How can a binder satisfy exposed backbone, greasy side chains and charges of both signs at once? That is the problem posed by this site on the ferrous iron transporter FeoA-like domain-containing protein from unclassified Candidatus Epulonipiscium, where strands lie beside a hydrophobic helical patch.

Target sequence: MQLLEANERVNYRVKSVVGTEEIKSFLSTLGCYENKEIVVLKKTKSNYIVGINGVRYGIDVDIATAIEVI

Starting binder, a 125-residue nanobody: QVQLQESGGGLVQPGGSLRLSCAASGLTFSIKSMGWFRQAPGKEREFVAMIFWRSGLTDYADSVKGRFTISRDNGKNTVYLQMDSLKPEDTAVYYCAASIRRIPAIEDPSWYNSWGQGTQVTVSS

The two are predicted to dock like this:
């Protein structure tokens, strides 16, 4: 499922990151790639706060749609 | 280029309140988020609160949750920090910060692009 549909404060695993190579490469540097854990801490229609490797990042909805989880 | 100016610091008794303001000027259309950090003597600058400029989504350090409230004025390019139930451990220089980054690491000062000069908050009996 897409990260947009994830429940808050539940750990998921990244299934894939779709989008431009720039987005994929940048998210990979944060630890956001296949089989890595991710959690949505807060979400709105346009912004998300996510946890990756214990670090809280702010992302927009366009980035959130690029992240698929299981 | 974004310039930030804090105001509203001062001396207050424990349990009191203060409201900090931070006015942004310059290339303010590039701002994605703004926040507050604080630095006590002999300590590193620590995250207090942040707000996403467009959505209004906020986040807080655990030590201030329930006591501090960050807000913004859409028409004035200004962010506020309402500090209630102040404690002596809140004594610090408070810095306003702004980020133009699309994906900021919220608590990390190195991910913020612009800083004010700071305003002193002292909580003492």
């Amino acid at each position: 499922m897409q990260l947009l549909e994830a429940n808050e404060r539940v750990n998921y695993r990244v299934k894939s990151v779709v989008g431009t190579e720039e987005i994929k490469s940048f998210l990979s540097t944060l630890g956001c790639y296949e089989n890595k854990e991710i959690v949505v801490l807060k979400k709105t229609k346009s912004n998300y706060i996510v946890g990756i490797n214990g670090v809280r990042y702010g992302i927009d909805v366009d980035i959130a749609t690029a992240i698929e989880v299981i | 280029q974004v310039q930030l100016q804090e105001s509203g610091g001062g001396l207050v008794q424990p349990g009191g309140s203060l409201r900090l303001s931070c006015a942004a000027s310059g290339l303010t259309f590039s701002i994605k988020s703004m926040g507050w950090f604080r630095q006590a003597p002999g300590k590193e600058r620590e995250f207090v609160a942040m707000i996403f400029w467009r959505s209004g989504l906020t986040d807080y350090a655990d030590s201030v949750k329930g006591r501090f409230t960050i807000s913004r004025d859409n028409g004035k390019n200004t962010v506020y920090l309402q500090m209630d139930s102040l404690k002596p451990e809140d004594t610090a220089v408070y810095y306003c910060a702004a980020s133009i980054r699309r994906i900021p690491a919220i608590e990390d000062p190195s991910w913020y692009n612009s800083w004010g000069q700071g305003t002193q908050v002292t909580v003492s009996s």

Numbering is sequential along each chain and follows no antibody scheme. Every structure and binding outcome here is computed, not measured. Mutations are always in the binder, and each step builds on the running best.

## Step 1

Should E107Q and W111L go into the affinity-maturation round?

Prediction: No; they are expected to undermine binding. In CDR3, E107 forms a salt bridge with target R56, and W111 rests against target F26 and L30. The variant cannot be placed reliably. Losing the charge, the large ring or both may be responsible.

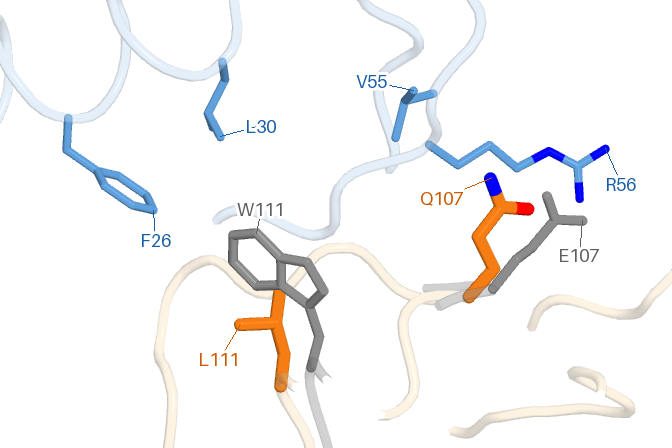
E107Q and W111L near target F26, L30 and R56, with old side chains gray, new ones orange and target residues blue. Dashes in these pictures mark polar contacts in a single prediction; the text follows the consensus of the predictions, so the two can differ.

## Step 2

Is complex formation favoured or disfavoured by I103S?

Prediction: Neither; modelled binding is about the same, so I103 stays. This CDR3 isoleucine touches target F26, Y57, I59 and I63. Serine keeps F26 and I59 and hydrogen-bonds to the target G58 backbone, while binder W111 loses target F26. The polar bond may offset the lost packing.

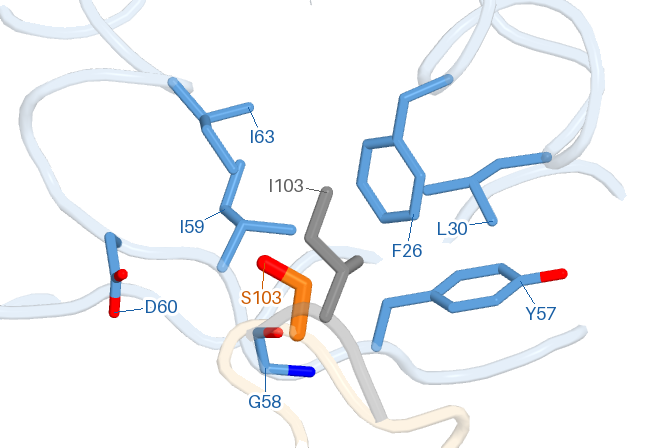
I103S near target F26, G58, I59 and I63.

## Step 3

Where does L57I land relative to the running best?

Prediction: Below it. In CDR2, L57 nestles among target K42, T44, N47, Y48 and I49. Isoleucine yields no trustworthy binding geometry; perhaps branching nearer the backbone fits this surface poorly.

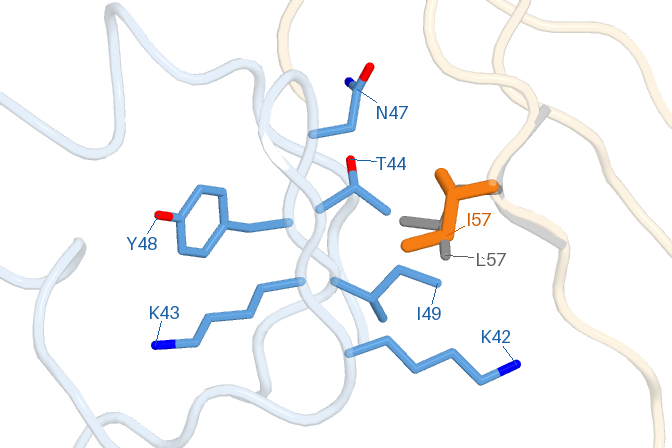
L57I near target K42, T44 and I49.

## Step 4

Is the S55N, I103V variant predicted to be the better binder?

Prediction: No, predicted worse. S55 in CDR2 hydrogen-bonds to target N47, and I103 sits on the hydrophobic patch. One grows and the other shrinks, but the resulting complex is too uncertain to explain the loss.

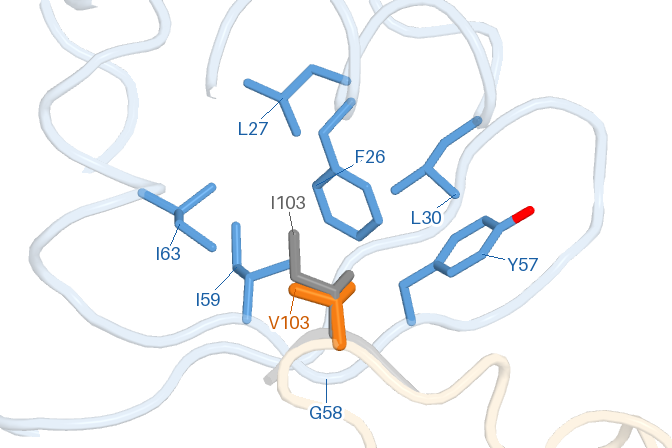
I103V near target F26, I59 and I63.

## Step 5

Do R102F and A105W weaken or strengthen the binder's grip?

Prediction: They weaken the modelled grip. In CDR3, R102 forms salt bridges with target D60 and D62, and A105 touches target Y57. No dependable placement emerges. Removing a complementary charge and adding bulky rings are both plausible costs.

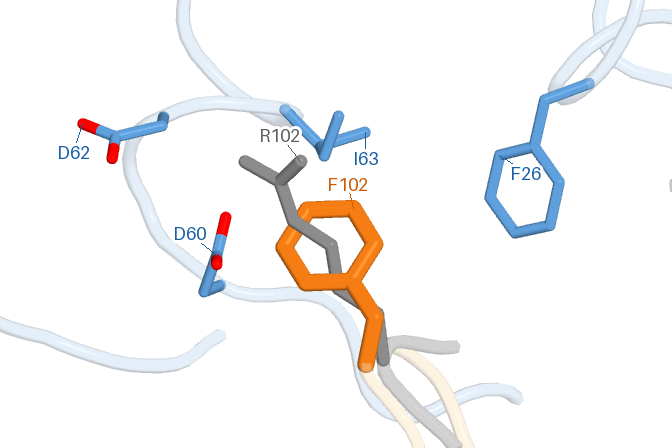
R102F near target D60, D62 and I63.

## Step 6

Is A105L predicted to bind more strongly?

Prediction: No, it is predicted to bind more weakly, so the starting design remains the running best. Alanine lies against target Y57, whereas leucine's contacts are unresolved. Its forked side chain may be awkward here.

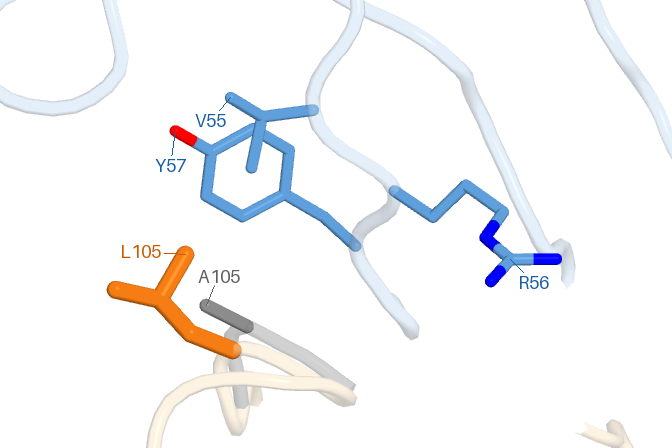
A105L near target V55, R56 and Y57.

## Step 7

Should P104A and A105Q be carried forward?

Prediction: Yes; they boost predicted binding and give the new running best. A104 keeps proline's backbone hydrogen bond with target G58 but loses its packing, while Q105 reaches target V55 as well as Y57. Binder K32 gains a salt bridge to target D60, and binder R102 adds packing and a backbone bond there. Binder L57 and I103 lose target Y48 and Y57, respectively. The loop may settle differently, though neither mutation can be credited alone.

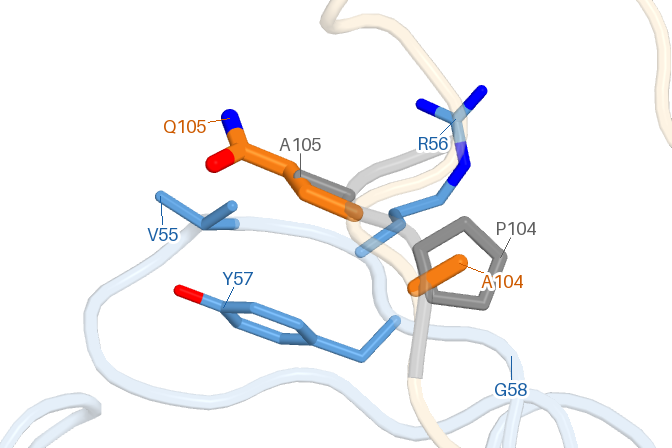
P104A and A105Q near target V55, Y57 and G58.

## Step 8

Do T58W and I103V favour or disfavour complex formation?

Prediction: Neither; computed binding is similar, and neither is kept. W58 in CDR2 preserves threonine's backbone hydrogen bond to target K42 and adds packing, but binder D59 loses its salt bridge to that lysine. V103 gives up target L27, while binder L57 regains target Y48. Gains and losses may cancel.

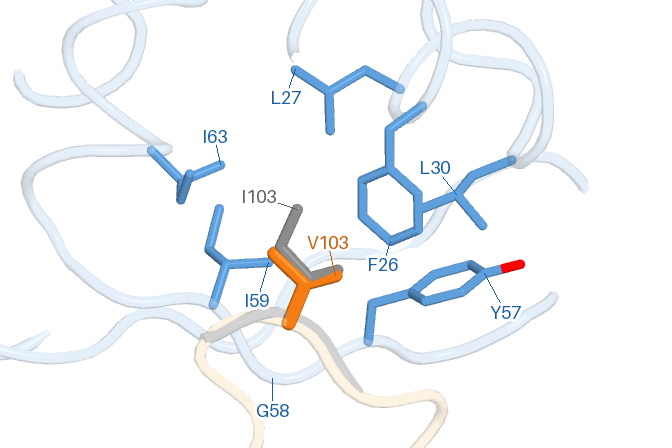
I103V near target F26, L27, I59 and I63.

## Step 9

Where does the F52Y, R102K variant land relative to the running best?

Prediction: Above it, and both mutations are kept. Y52 in CDR2 loses contact with target I49 but hydrogen-bonds to the backbone of target G58 and I59, presumably through its added hydroxyl. K102 retains the backbone bond to target D60 and the salt bridge to D62, losing the D60 salt bridge and I63 contact. Binder L57 regains target Y48. The new hydrogen bonds are a plausible cause, but are not tested separately.

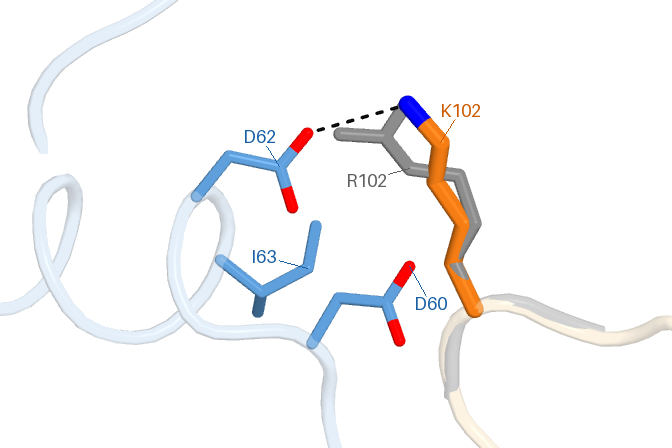
R102K near target D60, D62 and I63.

## Step 10

Is A104V predicted to be the better binder?

Prediction: Yes, predicted better, and it becomes the running best. Valine keeps the backbone hydrogen bond with target G58 and restores packing there. Glycine has no side chain, so it probably leaves room that valine fills better than alanine.

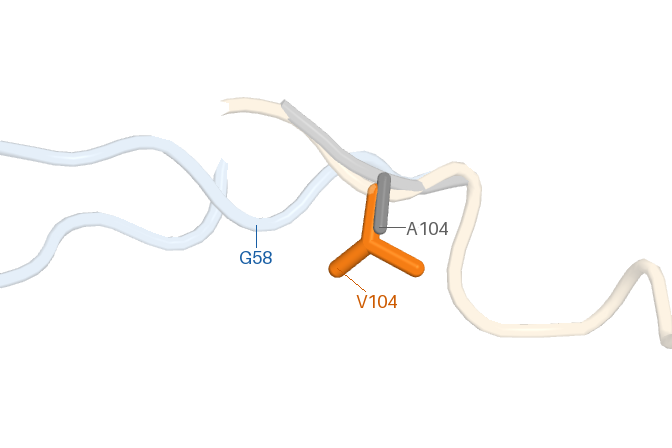
A104V beside target G58.

## Step 11

Do I103V and I106F weaken or strengthen the grip?

Prediction: Neither; the modelled grip is essentially unchanged, and the running best stands. V103 still meets target F26, I59 and I63. F106 in CDR3 covers target I49 and R56 through G58, as isoleucine does, but loses the backbone bond to R56. That arginine gains a backbone hydrogen bond from binder Y60 and a like-charged neighbour in binder K65, suggesting an even trade.

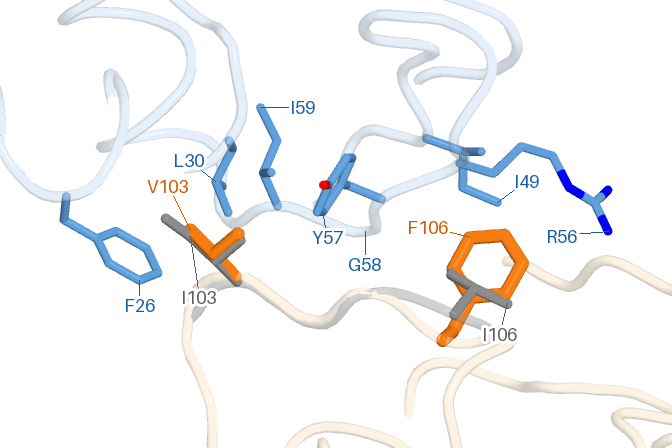
I103V and I106F near target F26, I49 and R56.

## Step 12

Is the K32R, W53R, S55M variant predicted to bind more strongly?

Prediction: Yes, it appears stronger in the model, and all three are carried forward. R32 in CDR1 keeps lysine's packing and salt bridge with target D60. Binder position 53 makes no lasting contact before or after. M55 still touches target T44 but lacks serine's hydrogen bond to target N47. These contacts do not explain the gain.

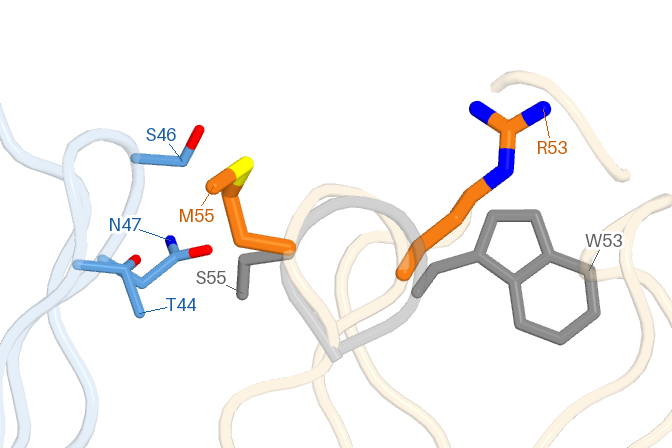
S55M and W53R with target T44, S46 and N47.

## Step 13

Should Y52T and E107W go into the affinity-maturation round?

Prediction: No; they undermine predicted binding. T52 hydrogen-bonds to target N47 but loses tyrosine's bonds to the target G58 and I59 backbone. W107 gives up the salt bridge with target R56 and finds no stable partner, and binder D59 loses target I49. Either mutation could account for the decline.

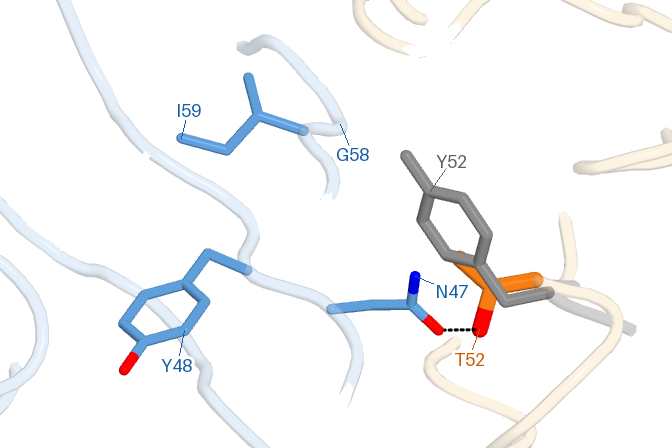
Y52T near target N47, G58 and I59.

## Step 14

Is complex formation favoured or disfavoured by M55I, K102P and E107Y?

Prediction: Disfavoured in the model. I55 touches target K45 as well as T44. P102 keeps the backbone bond with target D60 but loses the salt bridge to D62, and Y107 trades the salt bridge with target R56 for a hydrogen bond. The lost charge pairs probably outweigh the added packing.

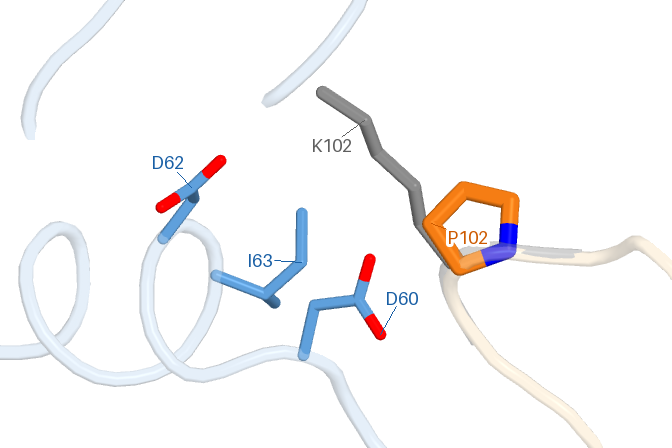
K102P near target D60, D62 and I63.

## Step 15

Where does V104I land relative to the running best?

Prediction: On par, so valine stays. Both residues lie against target G58 and bond to its backbone. The extra carbon apparently finds nothing more to cover.

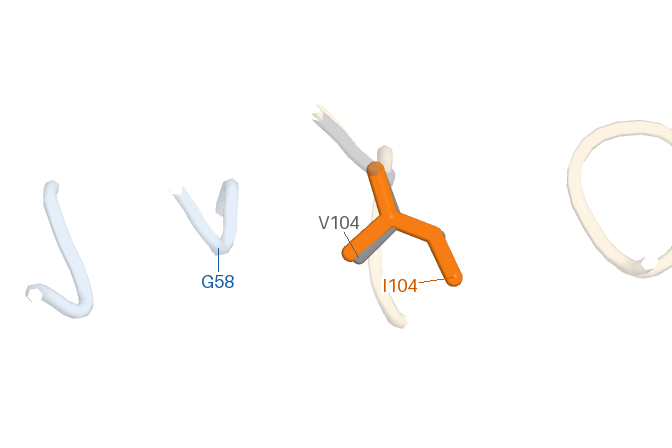
V104I beside target G58.

## Step 16

Is the Y52H, V104I, I106L variant predicted to be the better binder?

Prediction: No, predicted worse. H52 touches only target N47, losing the bonds to the target backbone. I104 keeps valine's contacts, while L106 loses target G58. Binder E107 stops packing against target R56, although binder Y60 gains a backbone hydrogen bond to it. Since V104I alone is neutral, suspicion falls on the other two mutations.

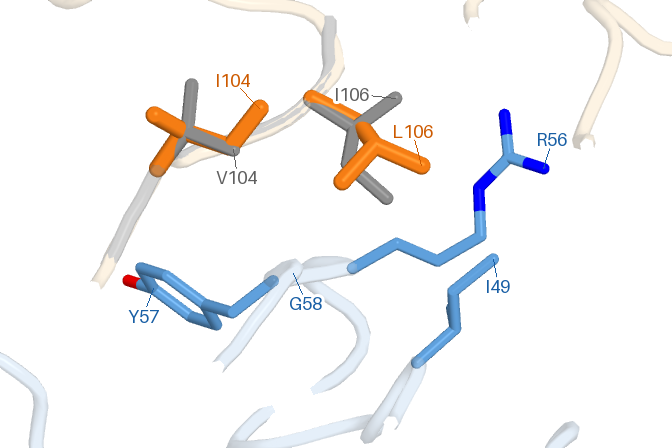
I106L and V104I near target I49, R56, Y57 and G58.

## The overall best and its lessons

The design from step 12 is the overall best, with a confidently modelled interface and far better predicted binding than the start. It carries K32R, F52Y, W53R, S55M, R102K, P104V and A105Q.

Final sequence: QVQLQESGGGLVQPGGSLRLSCAASGLTFSIRSMGWFRQAPGKEREFVAMIYRRMGLTDYADSVKGRFTISRDNGKNTVYLQMDSLKPEDTAVYYCAASIRKIVQIEDPSWYNSWGQGTQVTVSS

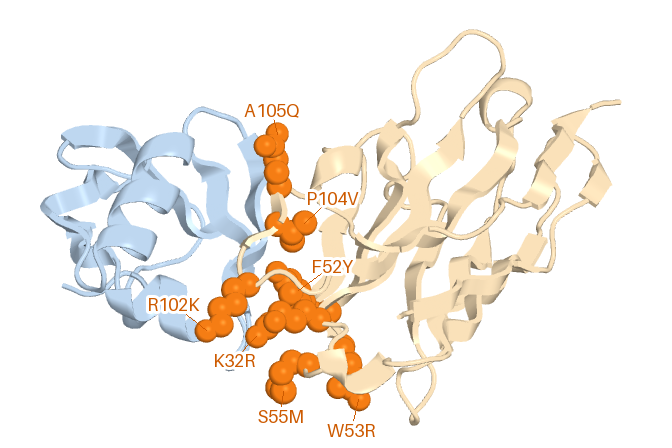
The final complex, with the target pale blue, the binder pale orange and side chains that differ from the start as orange spheres.

The predictions favour a CDR3 that pairs with the target's strand, bonding backbone to backbone from binder 102, 104 and 106 to target D60, G58 and R56. Tyrosine at binder 52 adds hydrogen bonds to that strand. Complementary charges flank it: positive side chains at binder 32 and 102 face target D60 and D62, while acidic ones at binder 59 and 107 face target K42 and R56.

For packing, the favoured binder has leucine at 57, valine or isoleucine at 104, glutamine at 105 and a hydrophobic residue at 106. Binder I103 and W111 cover the helical patch around target F26, though position 103 tolerates smaller residues.

The predictions argue against isoleucine at binder 57 and leucine at 105, each unfavourable alone. With less certainty, because the mutations come in combinations, they also discourage smaller side chains at 52 and loss of charge at 102 or 107.